The target is an archaeal CBS domain-containing protein.

Target sequence: MLVRDVMVNDVVSVDAEATLNETCRIMGEKHVGSVIVTKSGKPEGIFTERDLLSKVITKNVDIGRGRVKDYMSAPLTVIRPDYELKEAARAMTQLHIRRLPVVENDRLVGIITSSDIVRAIANDPLEI

Starting minibinder sequence: MKIYEQKLDGIRFKITVSDDNKVESVKAYDEDGKFLMVLKNDEDLDAELTKLYTTDEGWKLIKQ

This is the structural model for those sequences.
């Protein structure tokens, strides 16, 4: 079972120059806990609800002027869509992360989470 | 239960604090009161959040 068989293709992203205000509104409107931050169309980092709390709100950052690129988590750890699902799970465990952007030919093509892996394994008893 | 609010660029951030002064949640709403998100709150930020709403004048008590 490959990463492409399990990943979510509709990935929410924002431009690196987006304000924190714009980013927060997009996260709320799209019902996501994180967004991929792109620069010139290339994925550069990830900005999460925890980043918003720990780096922005608690530090009194001006969200109307602050840019997401200055508060995102980078560098971005990514995986290819042709990797085995077990490889994605191993990476998440080793890096202590629950989400991996899926990138092919420098293009963001999806996102895979630990919950997606668990759900896929539960629905396909032949895999483990 | 106490609720503190700060309005930042049209977004309303609310810190909910229990009667024993523990931070229970941090949430964001738009200017019309529409819910946007629950910001993650684990206990390792409770000290920073408590300092924030007790010392920063931008955080107003709106419910006690």
């Amino acid at each position: 079972m490959l990463v492409r068989d399990v990943m979510v293709n509709d990935v929410v992203s924002v431009d690196a120059e987006a304000t924190l205000n714009e980013t927060c509104r997009i996260m709320g409107e799209k019902h996501v806990g994180s967004v991929i931050v792109t620069k010139s169309g290339k994925p550069e980092g990830i900005f999460t609800e925890r980043d918003l709390l720990s780096k922005v709100i608690t530090k009194n950052v001006d969200i109307g002027r602050g840019r997401v690129k200055d508060y995102m988590s980078a560098p971005l750890t990514v995986i290819r869509p042709d990797y085995e699902l077990k490889e994605a799970a191993r990476a998440m465990t080793q890096l202590h992360i629950r989400r991996l952007p899926v990138v092919e030919n420098d293009r963001l093509v999806g996102i895979i989470t630990s919950s997606d892996i668990v759900r896929a394994i539960a629905n396909d008893p032949l895999e483990i | 239960m106490k609720i503190y609010e700060q309005k930042l660029d049209g977004i309303r951030f609310k810190i909910t604090v229990s009667d024993d002064n523990k931070v229970e949640s941090v949430k964001a709403y738009d200017e019309d009161g529409k819910f946007l998100m629950v910001l993650k709150n684990d206990e390792d930020l409770d000290a920073e959040l408590t300092k924030l709403y007790t010392t920063d004048e931008g955080w107003k008590l709106i419910k006690q």

All structures and binding outcomes described here come from prediction, and none from measurement.

When L39F is modeled in the first trial, the complex is greatly destabilized relative to the starting design, which remains the reference. On the binder's fourth strand, Leu39 rests against target Leu52 and Leu53. Phenylalanine also reaches target Glu49 and Ile57, but binder Leu36 loses its contact with target Gly28. The rigid ring may be too bulky to let the strand settle.

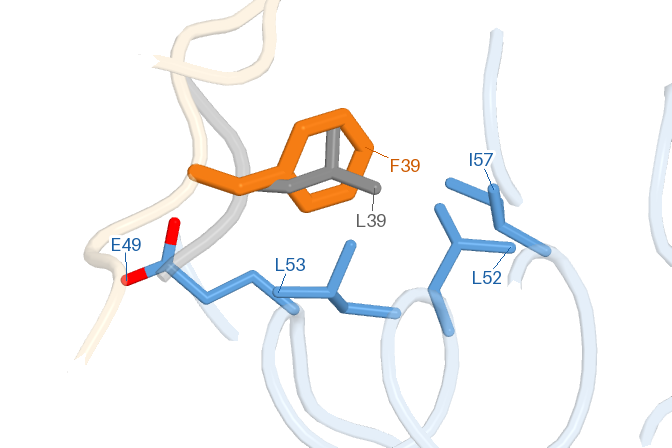
L39F beside target Glu49, Leu52, Leu53 and Ile57, with the old side chain gray, the new one orange and the target's residues blue. The close-ups each come from a single predicted structure, whose polar contacts are dashed; the text counts only contacts that most of the models share.

Trial 2, N41P, gives what is predicted to be a better binder, and it becomes the reference. The binder's loop residue Asn41 has no steady partner, and proline only grazes target Leu53. Binder Leu39 gains contact with target Glu49, although some packing elsewhere is lost, as is the salt bridge from binder Asp44 to target Arg50. The contacts do not clearly explain the gain; proline may hold the loop in a useful shape.

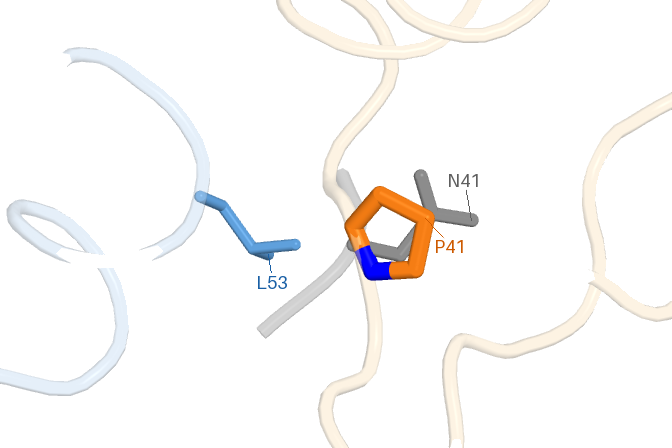
N41P near target Leu53.

Under D44K, in trial 3, predicted binding is worse. Asp44, in the binder's first helix, lies just within reach of target Arg50, whereas lysine finds no lasting contact. Even without a salt bridge, an acid probably suits the neighborhood of that arginine better than another positive charge.

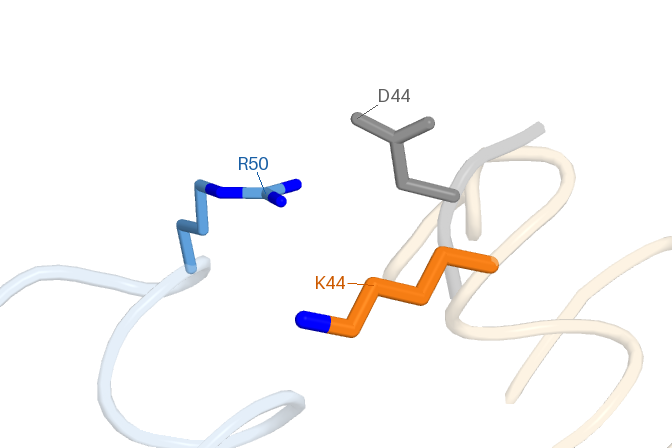
D44K near target Arg50.

Carrying G58R in trial 4, the binder forms a predicted interaction that roughly matches that of the reference, and the change is not kept. Its loop residue Gly58 has no regular contact with the target, while arginine lies against target Asn60. The added contact may be worth little more than the cost of ordering a long side chain.

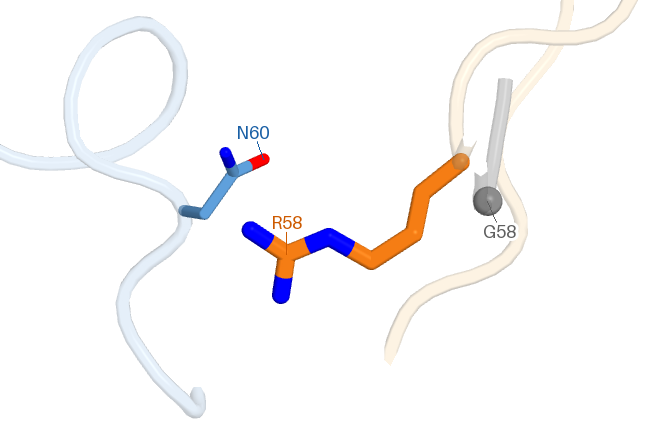
G58R beside target Asn60.

In the K40D variant of trial 5, computed recognition of the target is far poorer than in the reference. The binder's loop residue Lys40 only brushes target Leu53, yet with aspartate the binder cannot be placed reliably. So slight a contact does not explain the loss, which might reflect altered loop geometry or the reversal of charge.

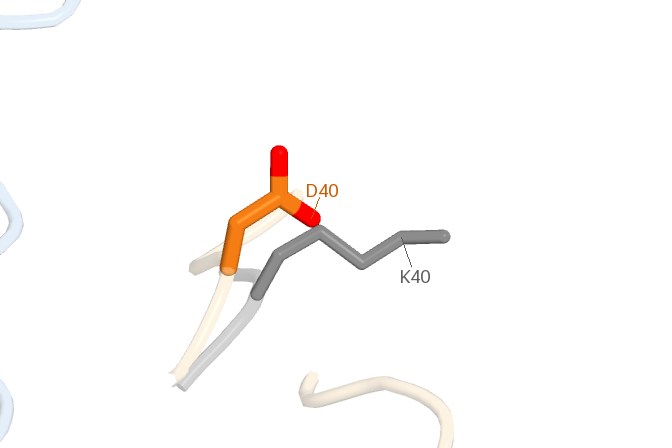
K40D, with no target residue near enough to be drawn.

When E31D is modeled in trial 6, the complex is destabilized. Glu31 reaches from a binder loop to form a salt bridge with target Arg25. Aspartate keeps the charge but loses the bridge, presumably because it is one methylene shorter. A new backbone hydrogen bond between binder Gly10 and the same arginine does not make up the difference.

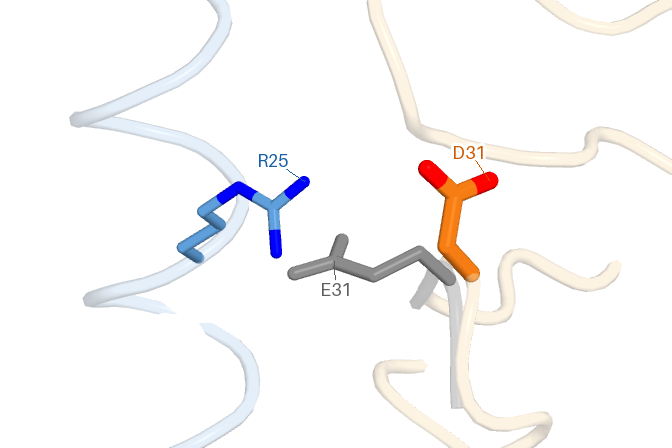
E31D beside target Arg25.

Trial 7, L39E, yields a design expected to be a much worse binder. In the reference, binder Leu39 nestles against target Glu49, Leu52 and Leu53; with glutamate, no dependable arrangement of the complex emerges. Burying a carboxylate against leucines, with another acid close by, is likely to be costly.

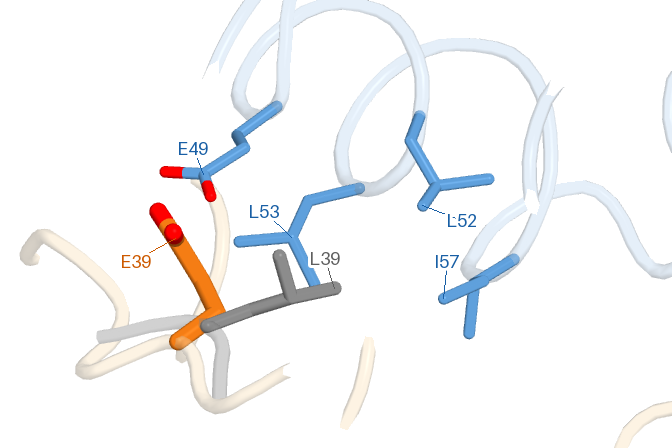
L39E laid onto the reference pose, with target Glu49, Leu52, Leu53 and Ile57.

Under D56K, in trial 8, modeled binding is far worse. The binder's loop residue Asp56 forms a hydrogen bond with target Asn60, and lysine makes no steady contact in its place. A short carboxylate can accept a bond from the asparagine amide, while a long, positively charged donor cannot, which plausibly contributes to the loss.

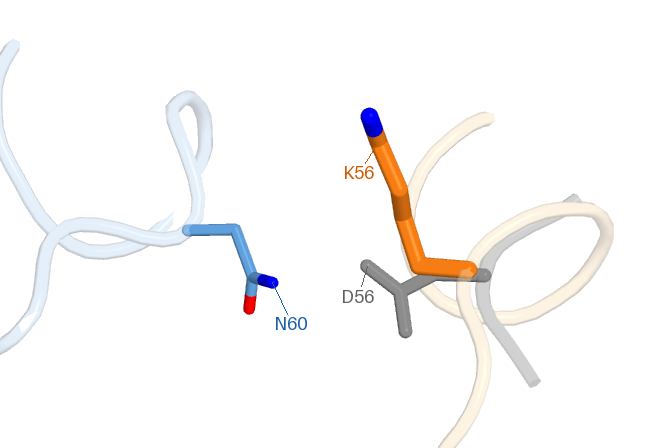
D56K beside target Asn60.

Carrying G10W in trial 9, the binder is predicted to interact far more weakly than the reference. Gly10, in the loop between its first two strands, lightly touches target Arg25, and the tryptophan variant has no convincing bound position. The turn may need glycine's backbone freedom, or it may lack room for an indole.

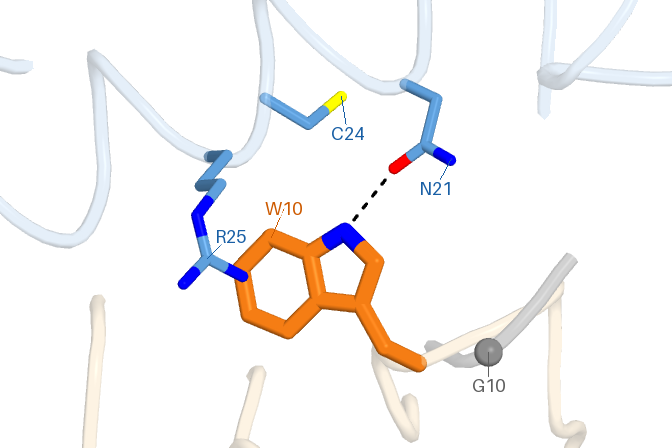
G10W near target Asn21, Cys24 and Arg25.

In the E48Y variant of trial 10, predicted recognition is much poorer. From the binder's first helix, Glu48 leans on target Thr58 and forms a salt bridge with target Lys59. With tyrosine, the placement of the binder becomes uncertain. A neutral ring cannot reproduce the ion pair, and its bulk may add to the penalty.

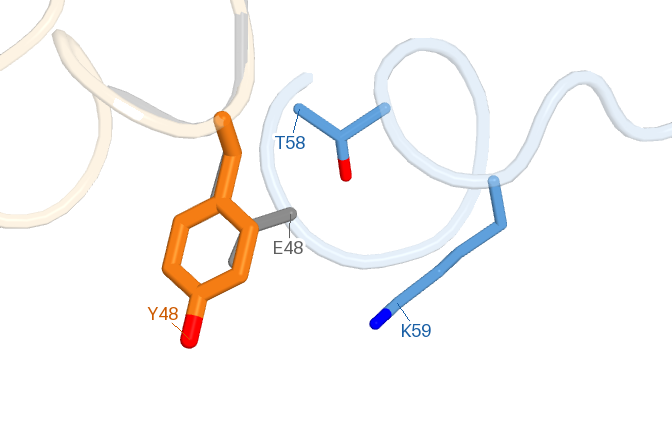
E48Y beside target Thr58 and Lys59.

When L8Y is modeled in trial 11, the complex is less stable. Leu8, on the binder's first strand, sits against target Ile63. Tyrosine preserves that contact and adds a hydrogen bond to target Asn60, but neighboring binder Asp9 loses its own contact with Ile63. The ring may win its new bond at the expense of the adjoining loop's fit.

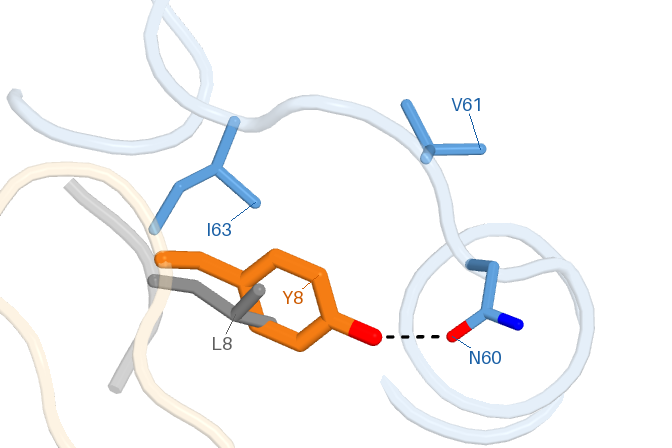
L8Y with target Asn60, Val61 and Ile63.

Trial 12, D9Y, is computed to give a far worse binder. The binder's loop residue Asp9 hydrogen-bonds to target Asn21 through both backbone and side chain, and lies against target Ile63 and Gly64. Tyrosine gives up the side-chain bond to Asn21 while gaining others to target Asp62 and, through the backbone, Arg25. Further contacts appear elsewhere, so the particular geometry of aspartate seems to matter more than a broader footprint.

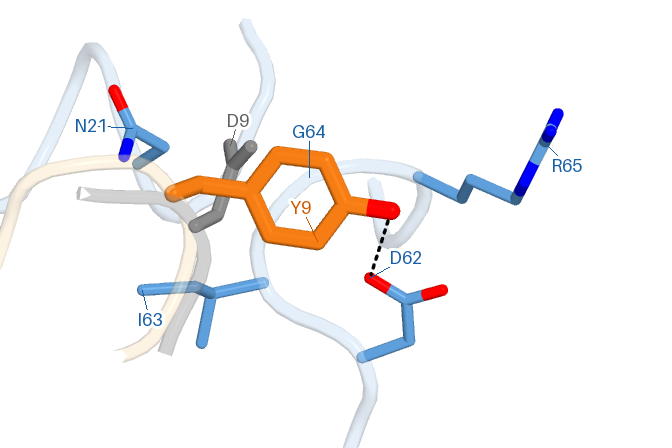
D9Y among target Asn21, Asp62, Ile63, Gly64 and Arg65.

Under P41R, in trial 13, predicted binding is much worse. Arginine meets target Leu53 more fully than the binder's proline does, but binder Val26, Leu39 and Glu48 lose their packing with target Leu53, Glu49 and Thr58, respectively. Despite small gains elsewhere, this fits the idea that proline helps by positioning other residues.

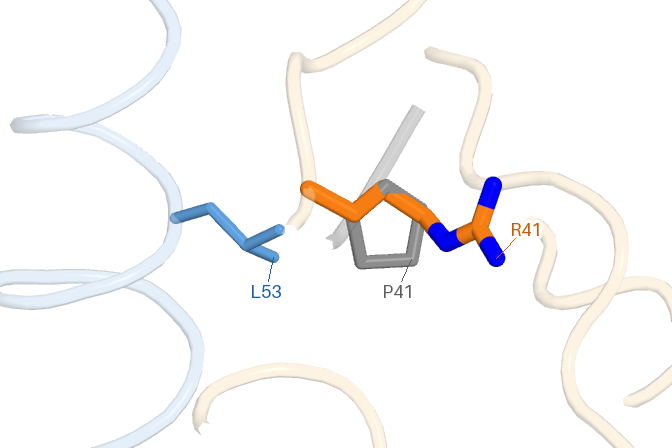
P41R beside target Leu53.

Carrying Q6H in trial 14, the binder forms a modeled interaction far weaker than that of the reference. Gln6, on its first strand, makes only glancing contact with target Asn60, yet histidine leaves the binding mode unresolved. The contacts offer no clear reason for so large an effect.

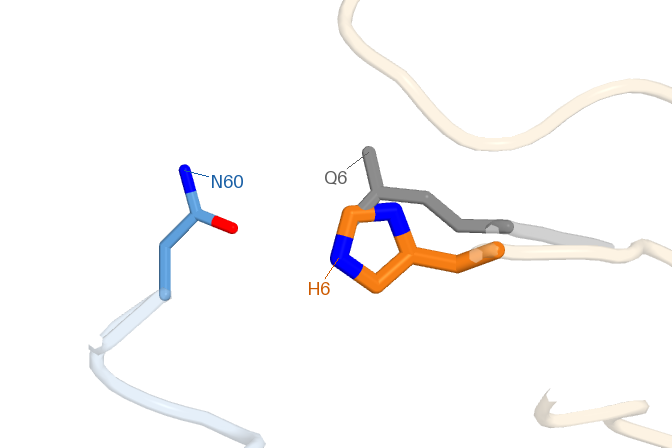
Q6H laid onto the reference pose, near target Asn60.

In the L36K variant of trial 15, recognition is expected to be far poorer. Leu36, on the binder's fourth strand, skims target Gly28, and with lysine no trustworthy complex is found. A charge may be poorly tolerated so close to the target helix, or leucine may support the binder's own fold.

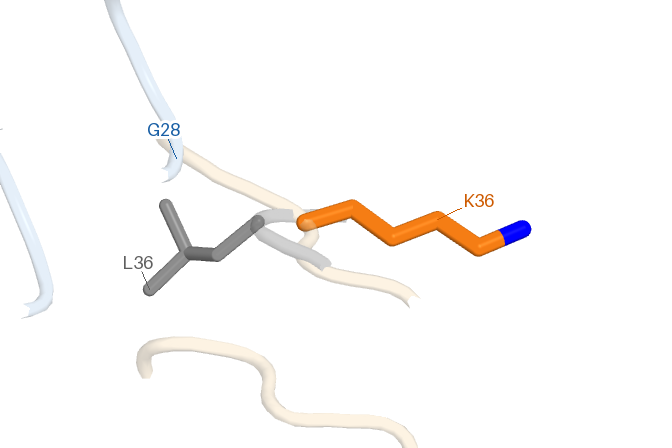
L36K near target Gly28.

When D9L is modeled in trial 16, the complex is strongly destabilized and has no well-defined arrangement. Leucine branches as aspartate does, but cannot supply the side-chain hydrogen bond from binder Asp9 to target Asn21. As with tyrosine, the result suggests that nonpolar surface near target Ile63 is no substitute for that bond.

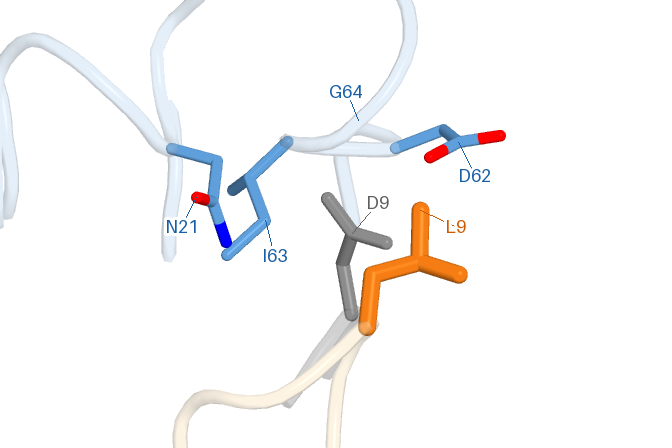
D9L with target Asn21, Asp62, Ile63 and Gly64.

Trial 17, D9E, is predicted to make a worse binder. Glutamate retains the packing with target Ile63 and Gly64 and the backbone bond to Asn21, and adds a backbone bond to target Arg25. However, it loses the side-chain bond to Asn21 and brings its charge close to target Asp62. The penalty is milder than for tyrosine or leucine, suggesting that both acidity and length matter.

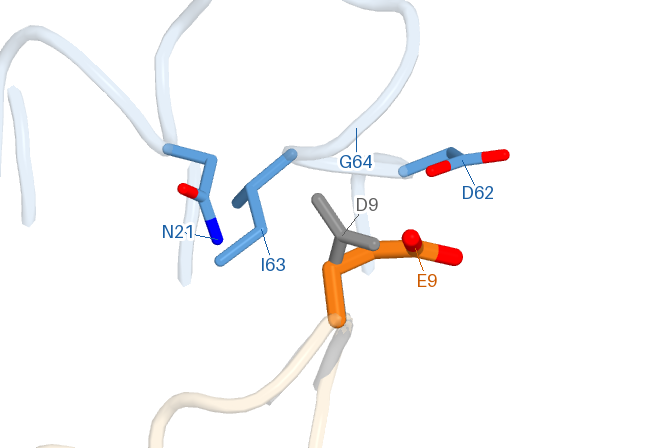
D9E with target Asn21, Asp62, Ile63 and Gly64.

Under L39M, in trial 18, predicted binding is better, and the change joins N41P in the reference. Binder Met39 touches target Glu49, Leu52 and Leu53, just as leucine does, so no new partner explains the gain. Its flexible, unbranched chain may fit this patch more closely, without the bulk of phenylalanine or the charge of glutamate.

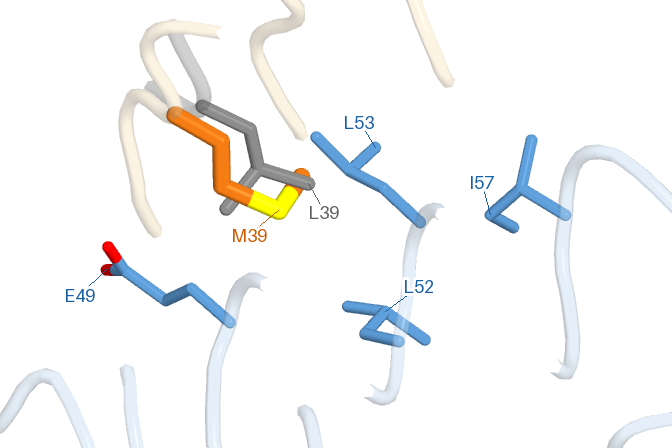
L39M beside target Glu49, Leu52, Leu53 and Ile57.

Carrying V26A in trial 19, the binder has a predicted interaction far weaker than that of the new reference. Val26, on its third strand, presses against target Leu53, which alanine scarcely reaches. Binder Ile11, Met37 and Met39 gain contacts with target Cys24, Met27 and Ile57, respectively, but these apparently cannot offset the thinner packing at Leu53.

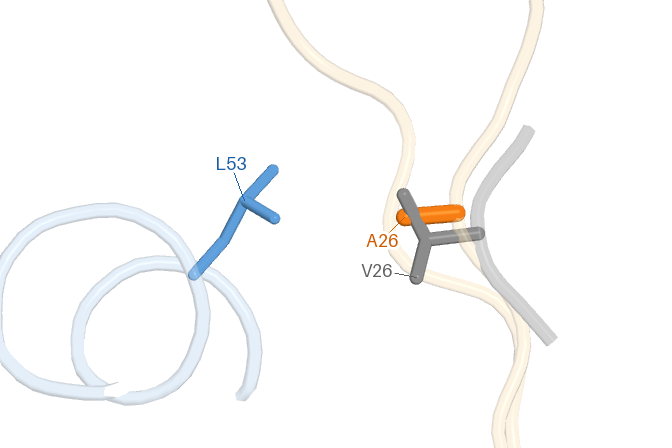
V26A beside target Leu53.

The best design overall carries N41P+L39M and is predicted, with a confidently modeled interface, to bind far better than the starting design.

Final sequence: MKIYEQKLDGIRFKITVSDDNKVESVKAYDEDGKFLMVMKPDEDLDAELTKLYTTDEGWKLIKQ

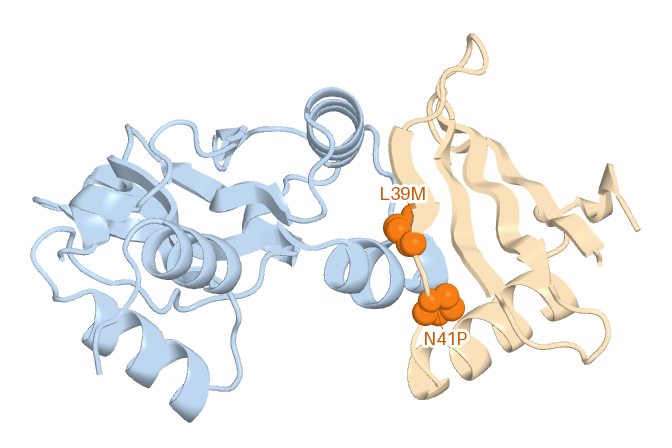
The whole final complex, with the target pale blue, the binder pale orange and the changed side chains, Met39 and Pro41, as orange spheres.

Against this target, the predictions favor a close-fitting nonpolar core. Binder Val26, Met39 and Leu45 cover target Leu53, with methionine the best of the residues tried at position 39. Binder Leu8, Ile11 and Phe13 gather around target Ile63, while binder Phe13 and Leu52 meet target Ile57. Proline is favored at binder position 41, probably for its effect on the loop.

Around that core, the predictions favor acids of suitable reach on the binder: Asp9 for target Asn21, Glu31 for Arg25, Glu48 for Thr58 and Lys59, and Asp56 for Asn60. Binder Asp42, never varied, pairs with target Arg50. They disfavor a ring or an acid at binder position 39, a smaller side chain at 26, aromatic bulk at 8, 9, 10 or 48, and charge reversal at 40, 44 or 56. Light contact does not make a position safe to alter, as binder Gln6 and Leu36 show, and added contacts alone do not ensure better predicted binding.